Mutations in a minibinder against a bacterial cAMP-binding protein

The target is a bacterial cAMP-binding protein with the sequence: MSESQAQHTHEHTQGDPRGDDAELAARLGESSLFTGLSEALLLRLARSGSVIDVKRNDFVFREGDSGDKVYLVLDGAIRISRTVPGMGEEALAVLRTGSAFGEMSLIDGSPRSADAKGHESSRLYVVNKQEMERLMFVDRTLAVDLLWKMVRILTNRLRQTNDKMTFLSVTGRFE

The starting binder has the sequence: SESKEIKKMIKILKDKLKFLKEVEKKVTNKSAKEFVKKDSKRVERVIKKLEELLKELEEEEKQ

Backbone model:
Amino acid sequence: MSESQAQHTHEHTQGDPRGDDAELAARLGESSLFTGLSEALLLRLARSGSVIDVKRNDFVFREGDSGDKVYLVLDGAIRISRTVPGMGEEALAVLRTGSAFGEMSLIDGSPRSADAKGHESSRLYVVNKQEMERLMFVDRTLAVDLLWKMVRILTNRLRQTNDKMTFLSVTGRFE
Amino acid sequence: SESKEIKKMIKILKDKLKFLKEVEKKVTNKSAKEFVKKDSKRVERVIKKLEELLKELEEEEKQ
Repeated sequence: MSESQAQHTHEHTQGDPRGDDAELAARLGESSLFTGLSEALLLRLARSGSVIDVKRNDFVFREGDSGDKVYLVLDGAIRISRTVPGMGEEALAVLRTGSAFGEMSLIDGSPRSADAKGHESSRLYVVNKQEMERLMFVDRTLAVDLLWKMVRILTNRLRQTNDKMTFLSVTGRFE
Repeated sequence: SESKEIKKMIKILKDKLKFLKEVEKKVTNKSAKEFVKKDSKRVERVIKKLEELLKELEEEEKQ
């Protein structure tokens, strides 16, 4: 697709995410979450998912929301934060290109544990939990690799949050 | 093996849960304690899901 035609297609994208599944598949394969997937599986993900734009300070989701989607940062940055009693909003992470978030719904179906919003204007790949589960069913070795990535993300996030909570409690800043 | 990897994941999370439980006991602030309890419950749910998967994988390996 030529550059000028891509510039003019913003007004219509009927039936397909972005209209260039092969390019999206290549981008997905460069991410840490989907590296190692076959070209066929990457194309399937590209076709089953979508791409959304998020403006700076717009919410992707809020803490407590039900969640059935997993996100990957294609461009820009997403700020992950929780409201901490007595301190307001505290950043847990700023996620950039290649980083995934919203993954906990794959493991336990729990509500979102943090806010996710645009740290700057961002472009995200979005896929439903069901499609991720189908991928994990098709390739058990990849499923184990994906589960390891999710476990590591969870434990790192929890450690950061709990270190902050321990500090605040010892110093008395919560009350 | 796949089951071996799941066992490693469970061990990591059980160690994290133990740490969260110790923080929970040491924190005197009620809001901070509740905040940590929410994380502990999440880790417990994940462990339970991985244990269910492990049981299924081990049953498949016996067949």

All structures and binding outcomes here come from computation, and none has been measured.

The first mutant, Asp39Leu, is predicted to destabilize the complex severely. Asp39, on the binder's second helix, forms a salt bridge with target Arg82 and rests against target Leu158. With leucine there, the binder has no reliable modelled placement. Leucine is similar in size but uncharged, so the likely cost is leaving the arginine without its partner.

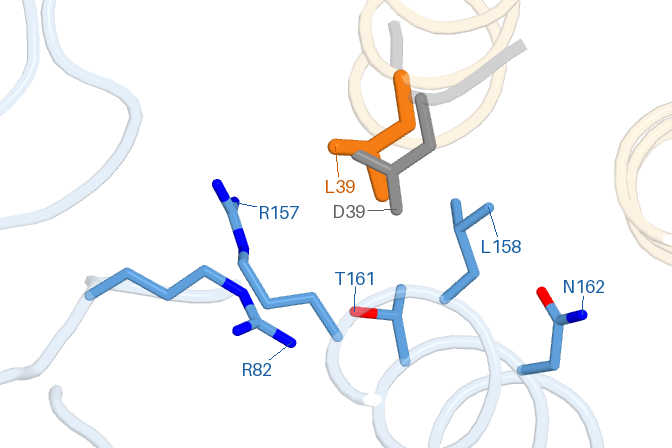
Asp39Leu near target Arg82, Leu158 and Thr161, with the old side chain gray, the new one orange and target residues blue. In every panel, a dashed line is a polar contact in that particular model; only those that persist from model to model count as bonds in the text.

Lys49Asn, further along that helix, is superior by the score. The lysine lies against target Ile107 and Asp108, whereas asparagine hydrogen bonds to the backbone of Ile107. A short amide has less flexibility to lose on binding, which may explain the advantage. Other contacts shift too: binder Arg42 trades hydrogen bonds at target Ser110 and Pro111 for packing against Asp108, and binder Arg45 loses its salt bridge to Asp108. This mutant becomes the parent sequence.

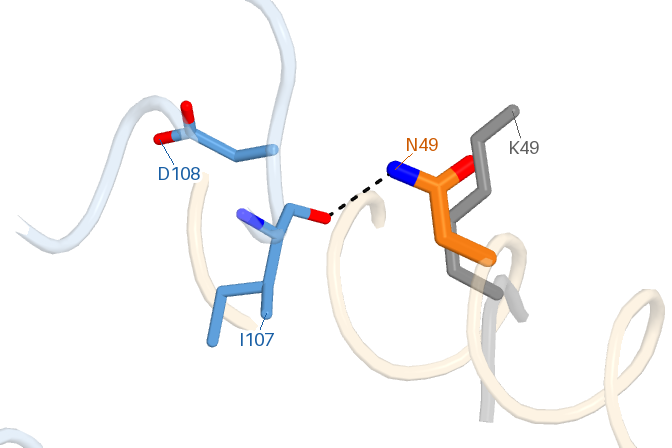
Lys49Asn beside target Ile107 and Asp108.

Arg45Gln leaves predicted stability about the same. In the parent sequence, this second-helix arginine leans on target Asp108 without a salt bridge. Glutamine only grazes Asp108, while binder Arg42 regains its hydrogen bond to the target's Pro111 backbone. The charge at position 45 seems dispensable, but the mutation is not kept.

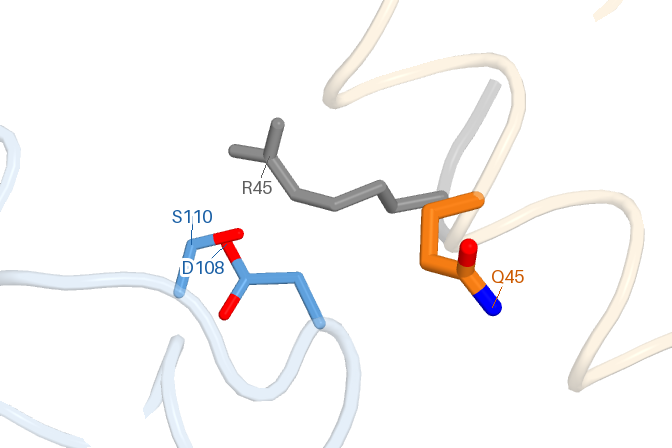
Arg45Gln with target Asp108 and Ser110.

Phe35Glu also makes little difference to the score. The phenylalanine, early in the second helix, packs against target Arg82, Leu92, Thr161 and Met165. Glutamate gives up that packing and forms a salt bridge with Arg82, so a charge pair may roughly compensate for the lost nonpolar contact. Phe35 stays.

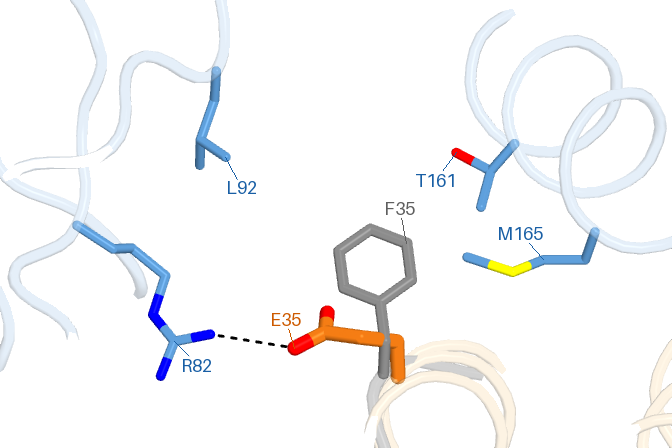
Phe35Glu among target Arg82, Leu92, Thr161 and Met165.

Ser31Gly is predicted to stabilize the complex. Serine, at the start of the binder's second helix, sits against target Val84, while glycine just brushes Val84 and Pro85. Far away, binder Glu56 gains a salt bridge to target Arg140. Removing the side chain may let the helix settle more comfortably, although the local contacts do not establish this. Gly31 joins Asn49 in the parent sequence.

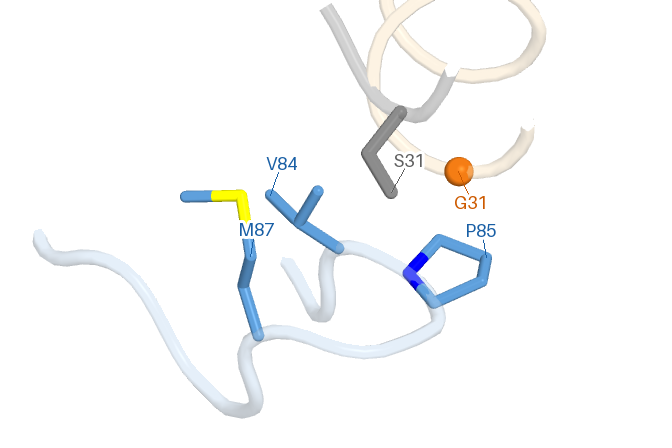
Ser31Gly near target Val84, Pro85 and Met87.

Arg45Gln, made in this new background, is neutral by the score. Here the arginine hydrogen bonds to target Ser110, and glutamine replaces that with a faint contact to Asp108. Binder Glu2 gains a hydrogen bond to the target's Thr141 backbone, and binder Glu56 loses its salt bridge. A visible hydrogen bond is evidently not always an important one. The parent sequence is unchanged.

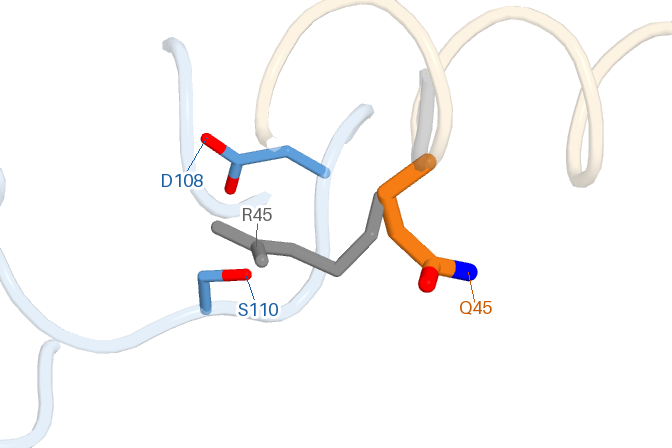
Arg45Gln in the Gly31 background, with target Asp108 and Ser110.

With Leu13Gln, the model predicts a large destabilization. Leu13, on the binder's first helix, packs against target Val151, and the mutant cannot be placed on the target with confidence. Glutamine probably brings an amide into a nonpolar contact that cannot replace its hydrogen bonds to water. Leucine is retained.

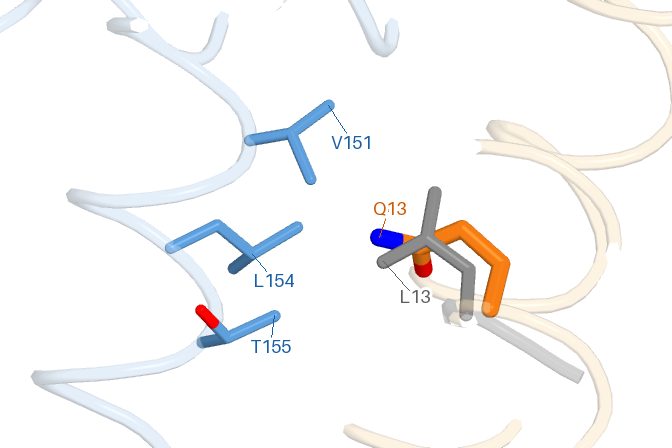
Leu13Gln laid onto the parent's pose, near target Val151, Leu154 and Thr155.

Thr28Ser scores about level with the parent sequence. Threonine, in the loop between the binder's helices, has no consistent contact with the target, and serine makes only a glancing one with target Ser169. Removing a methyl group at the edge of the interface appears to matter little, and the mutation is dropped.

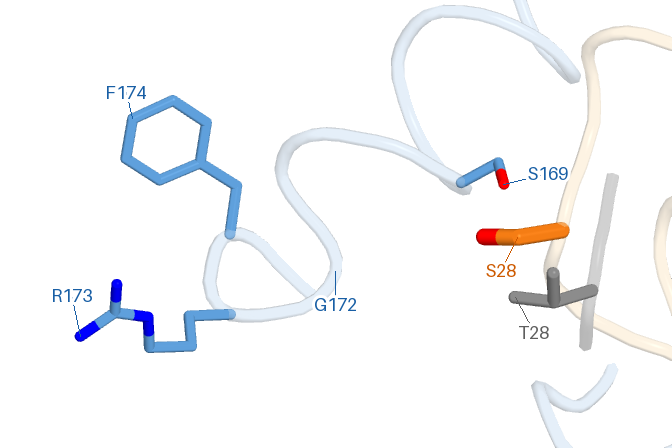
Thr28Ser near target Ser169, Arg173 and Phe174.

Leu20Phe is inferior by the score. The first-helix leucine scarcely reaches target Asn162, whereas phenylalanine packs against both Asn162 and Leu158. However, binder Lys16 loses its own contact with Leu158, and binder Glu2 and Glu56 lose polar links to target Thr141 and Arg140. The ring may gain its contacts by disturbing the wider fit, so Leu20 remains.

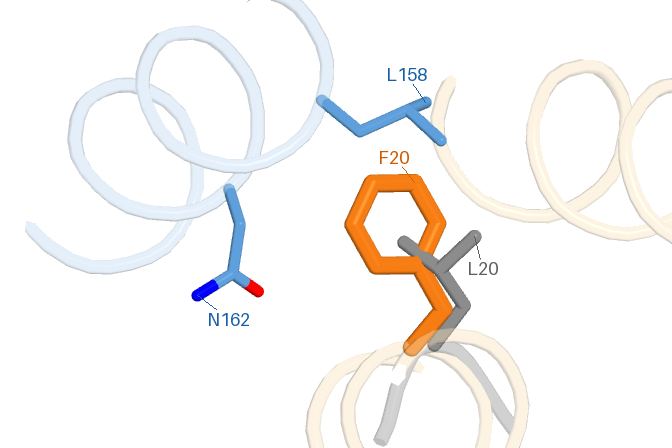
Leu20Phe with target Leu158 and Asn162.

Leu53Lys is predicted to destabilize the complex. This second-helix leucine lightly touches target Arg140 and Leu147. Lysine keeps only the slight Leu147 contact, and the bridge from binder Glu56 to Arg140 disappears. A positive charge is plausibly unwelcome between an arginine and a nonpolar side chain. The mutation is discarded.

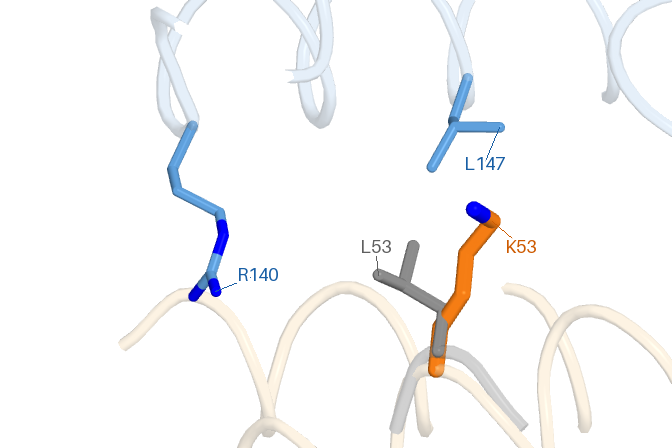
Leu53Lys near target Arg140 and Leu147.

Met9Gln is far inferior by the score. From the binder's first helix, Met9 fits against target Val144, Leu147, Trp148 and Val151, a continuous hydrophobic patch. The glutamine mutant has no dependable modelled arrangement. Since the two side chains have similar reach, polarity is the likely problem. Met9 stays.

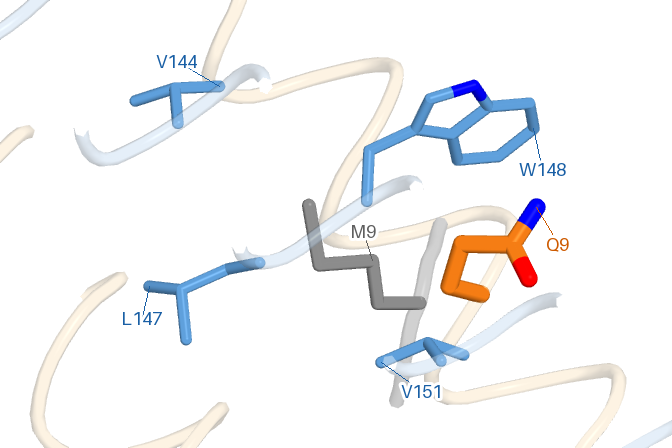
Met9Gln among target Val144, Leu147, Trp148 and Val151.

Met9Ser, at the same position, is predicted to destabilize the complex greatly. The model again finds no convincing way to seat the binder. Serine is polar and also too short to cover the patch that methionine fills. Together, these mutants suggest a need for a substantial nonpolar side chain, and methionine is kept.

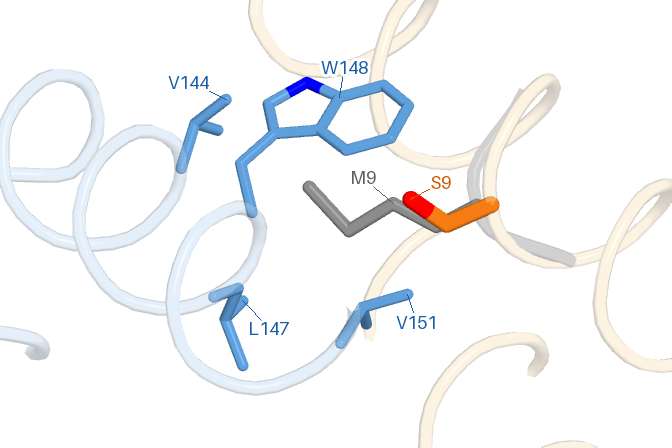
Met9Ser laid onto the parent's pose, near target Val144, Leu147, Trp148 and Val151.

For Val46Tyr, the score is much poorer. Valine, midway along the second helix, contacts target Ile107 and Asp108. Tyrosine keeps Ile107 and reaches Leu154, but binder Phe35 loses a backbone hydrogen bond to target Arg82, binder Val36 leaves Met165, and binder Arg42 leaves Asp108. Losses along the helix suggest that the bulky ring pushes it out of place. Valine is retained.

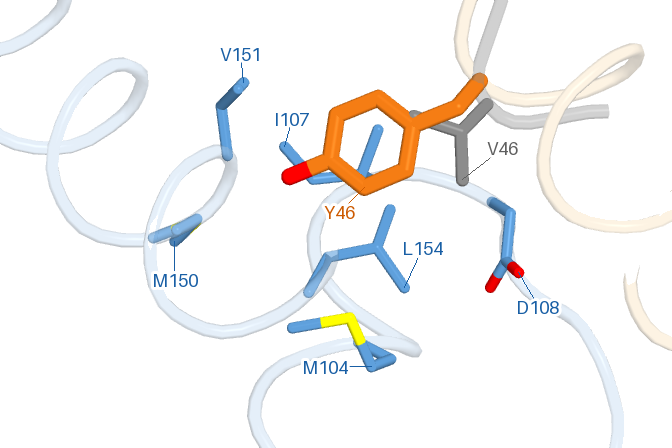
Val46Tyr with target Ile107, Asp108 and Leu154.

Phe19Asp is superior by the score. The phenylalanine, on the binder's first helix, packs against target Asn162, whereas aspartate makes no lasting contact with the target. The contacts therefore do not explain the gain. One possibility is that a charged residue suits this peripheral, rather polar setting better than a large hydrophobic ring. Asp19 enters the parent sequence.

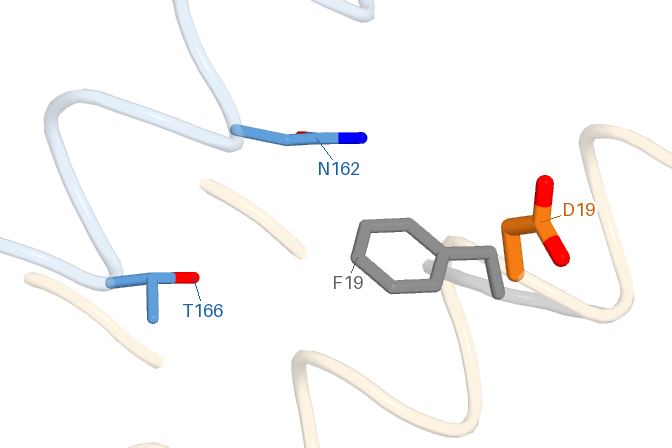
Phe19Asp near target Asn162 and Thr166.

Phe35His lowers the predicted stability. Binder Phe35 now packs against target Arg82, Val84, Thr161 and Met165, and its backbone hydrogen bonds to Arg82. Histidine contacts only Leu92 and Met165. Binder Asp39 also loses its salt bridge to Arg82, and binder Asn29 leaves target Phe174. Histidine seems to offer neither phenylalanine's packing nor the charge pairing that glutamate supplied earlier, so Phe35 stays.

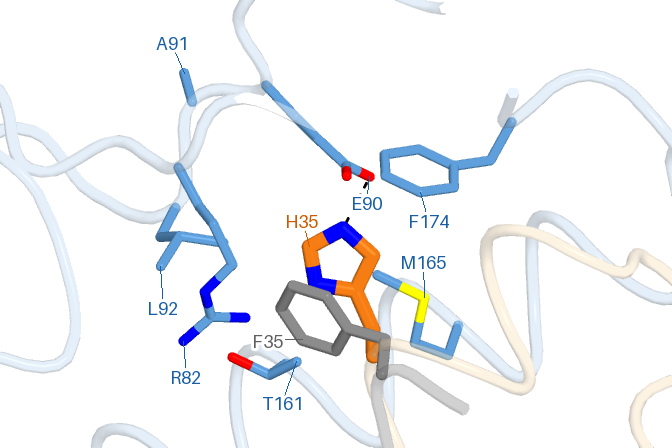
Phe35His among target Arg82, Leu92, Thr161 and Met165.

Asp39Gln is inferior to the parent sequence by the score. The salt bridge to target Arg82 is gone, and packing against Leu158 dwindles to a light touch. Nearby, binder Phe35 loses its backbone hydrogen bond to Arg82 and its contact with Val84. Since both leucine and glutamine fall short here, the negative charge probably matters beyond polarity alone. Asp39 is kept.

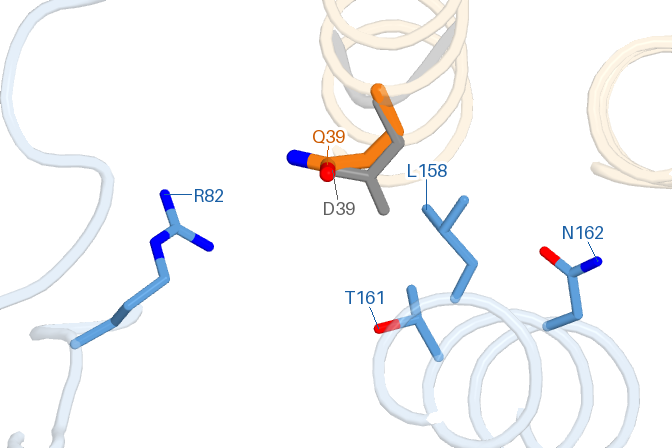
Asp39Gln with target Arg82 and Leu158.

Leu50Phe has essentially no effect on predicted stability. The second-helix leucine packs against target Leu147, and phenylalanine extends this to Ile107 and Val151. Meanwhile, binder Glu2 exchanges a hydrogen bond to target Thr141 for a salt bridge to Arg140, and binder Glu56 loses its bridge to that arginine. The ring is tolerated, but its extra contact brings no net gain, and it is not adopted.

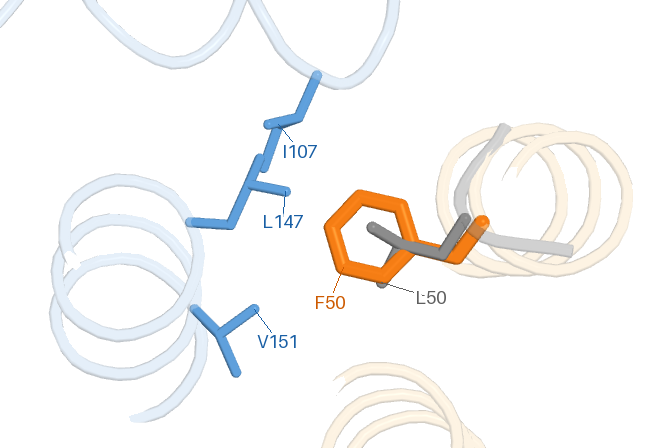
Leu50Phe with target Ile107, Leu147 and Val151.

The best design carries Phe19Asp, Ser31Gly and Lys49Asn. It is far superior to the starting binder by the score, and its interface is modelled with confidence.

Its sequence is: SESKEIKKMIKILKDKLKDLKEVEKKVTNKGAKEFVKKDSKRVERVIKNLEELLKELEEEEKQ

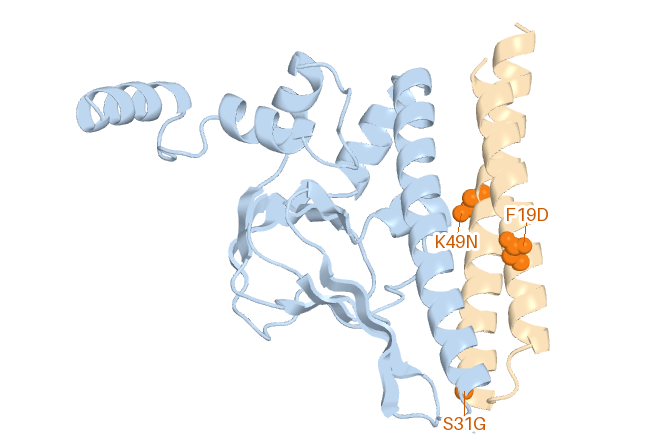
The final complex, with the target pale blue, the binder pale orange and the side chains that differ from the start as orange spheres.

The predictions favor a binder that covers the target's Val144, Leu147, Trp148 and Val151 with nonpolar side chains, especially methionine at binder position 9 and leucine at 13. They also favor engaging target Arg82 through aspartate at binder position 39, supported by phenylalanine at 35, where glutamate does about as well. Near target Ile107, the preferred binder residues are a compact valine at 46 and an asparagine at 49 that reaches the target's backbone. At the margins, glycine at 31 and aspartate at 19 are favored despite making little or no contact, while positions 28, 45 and 50 tolerate the substitutions tried.

The changes to avoid, according to the predictions, are polar residues at binder positions 9 and 13, loss of the charge at 39, histidine at 35, lysine at 53, and aromatic rings at 20 or 46, where new local packing comes with lost contacts elsewhere.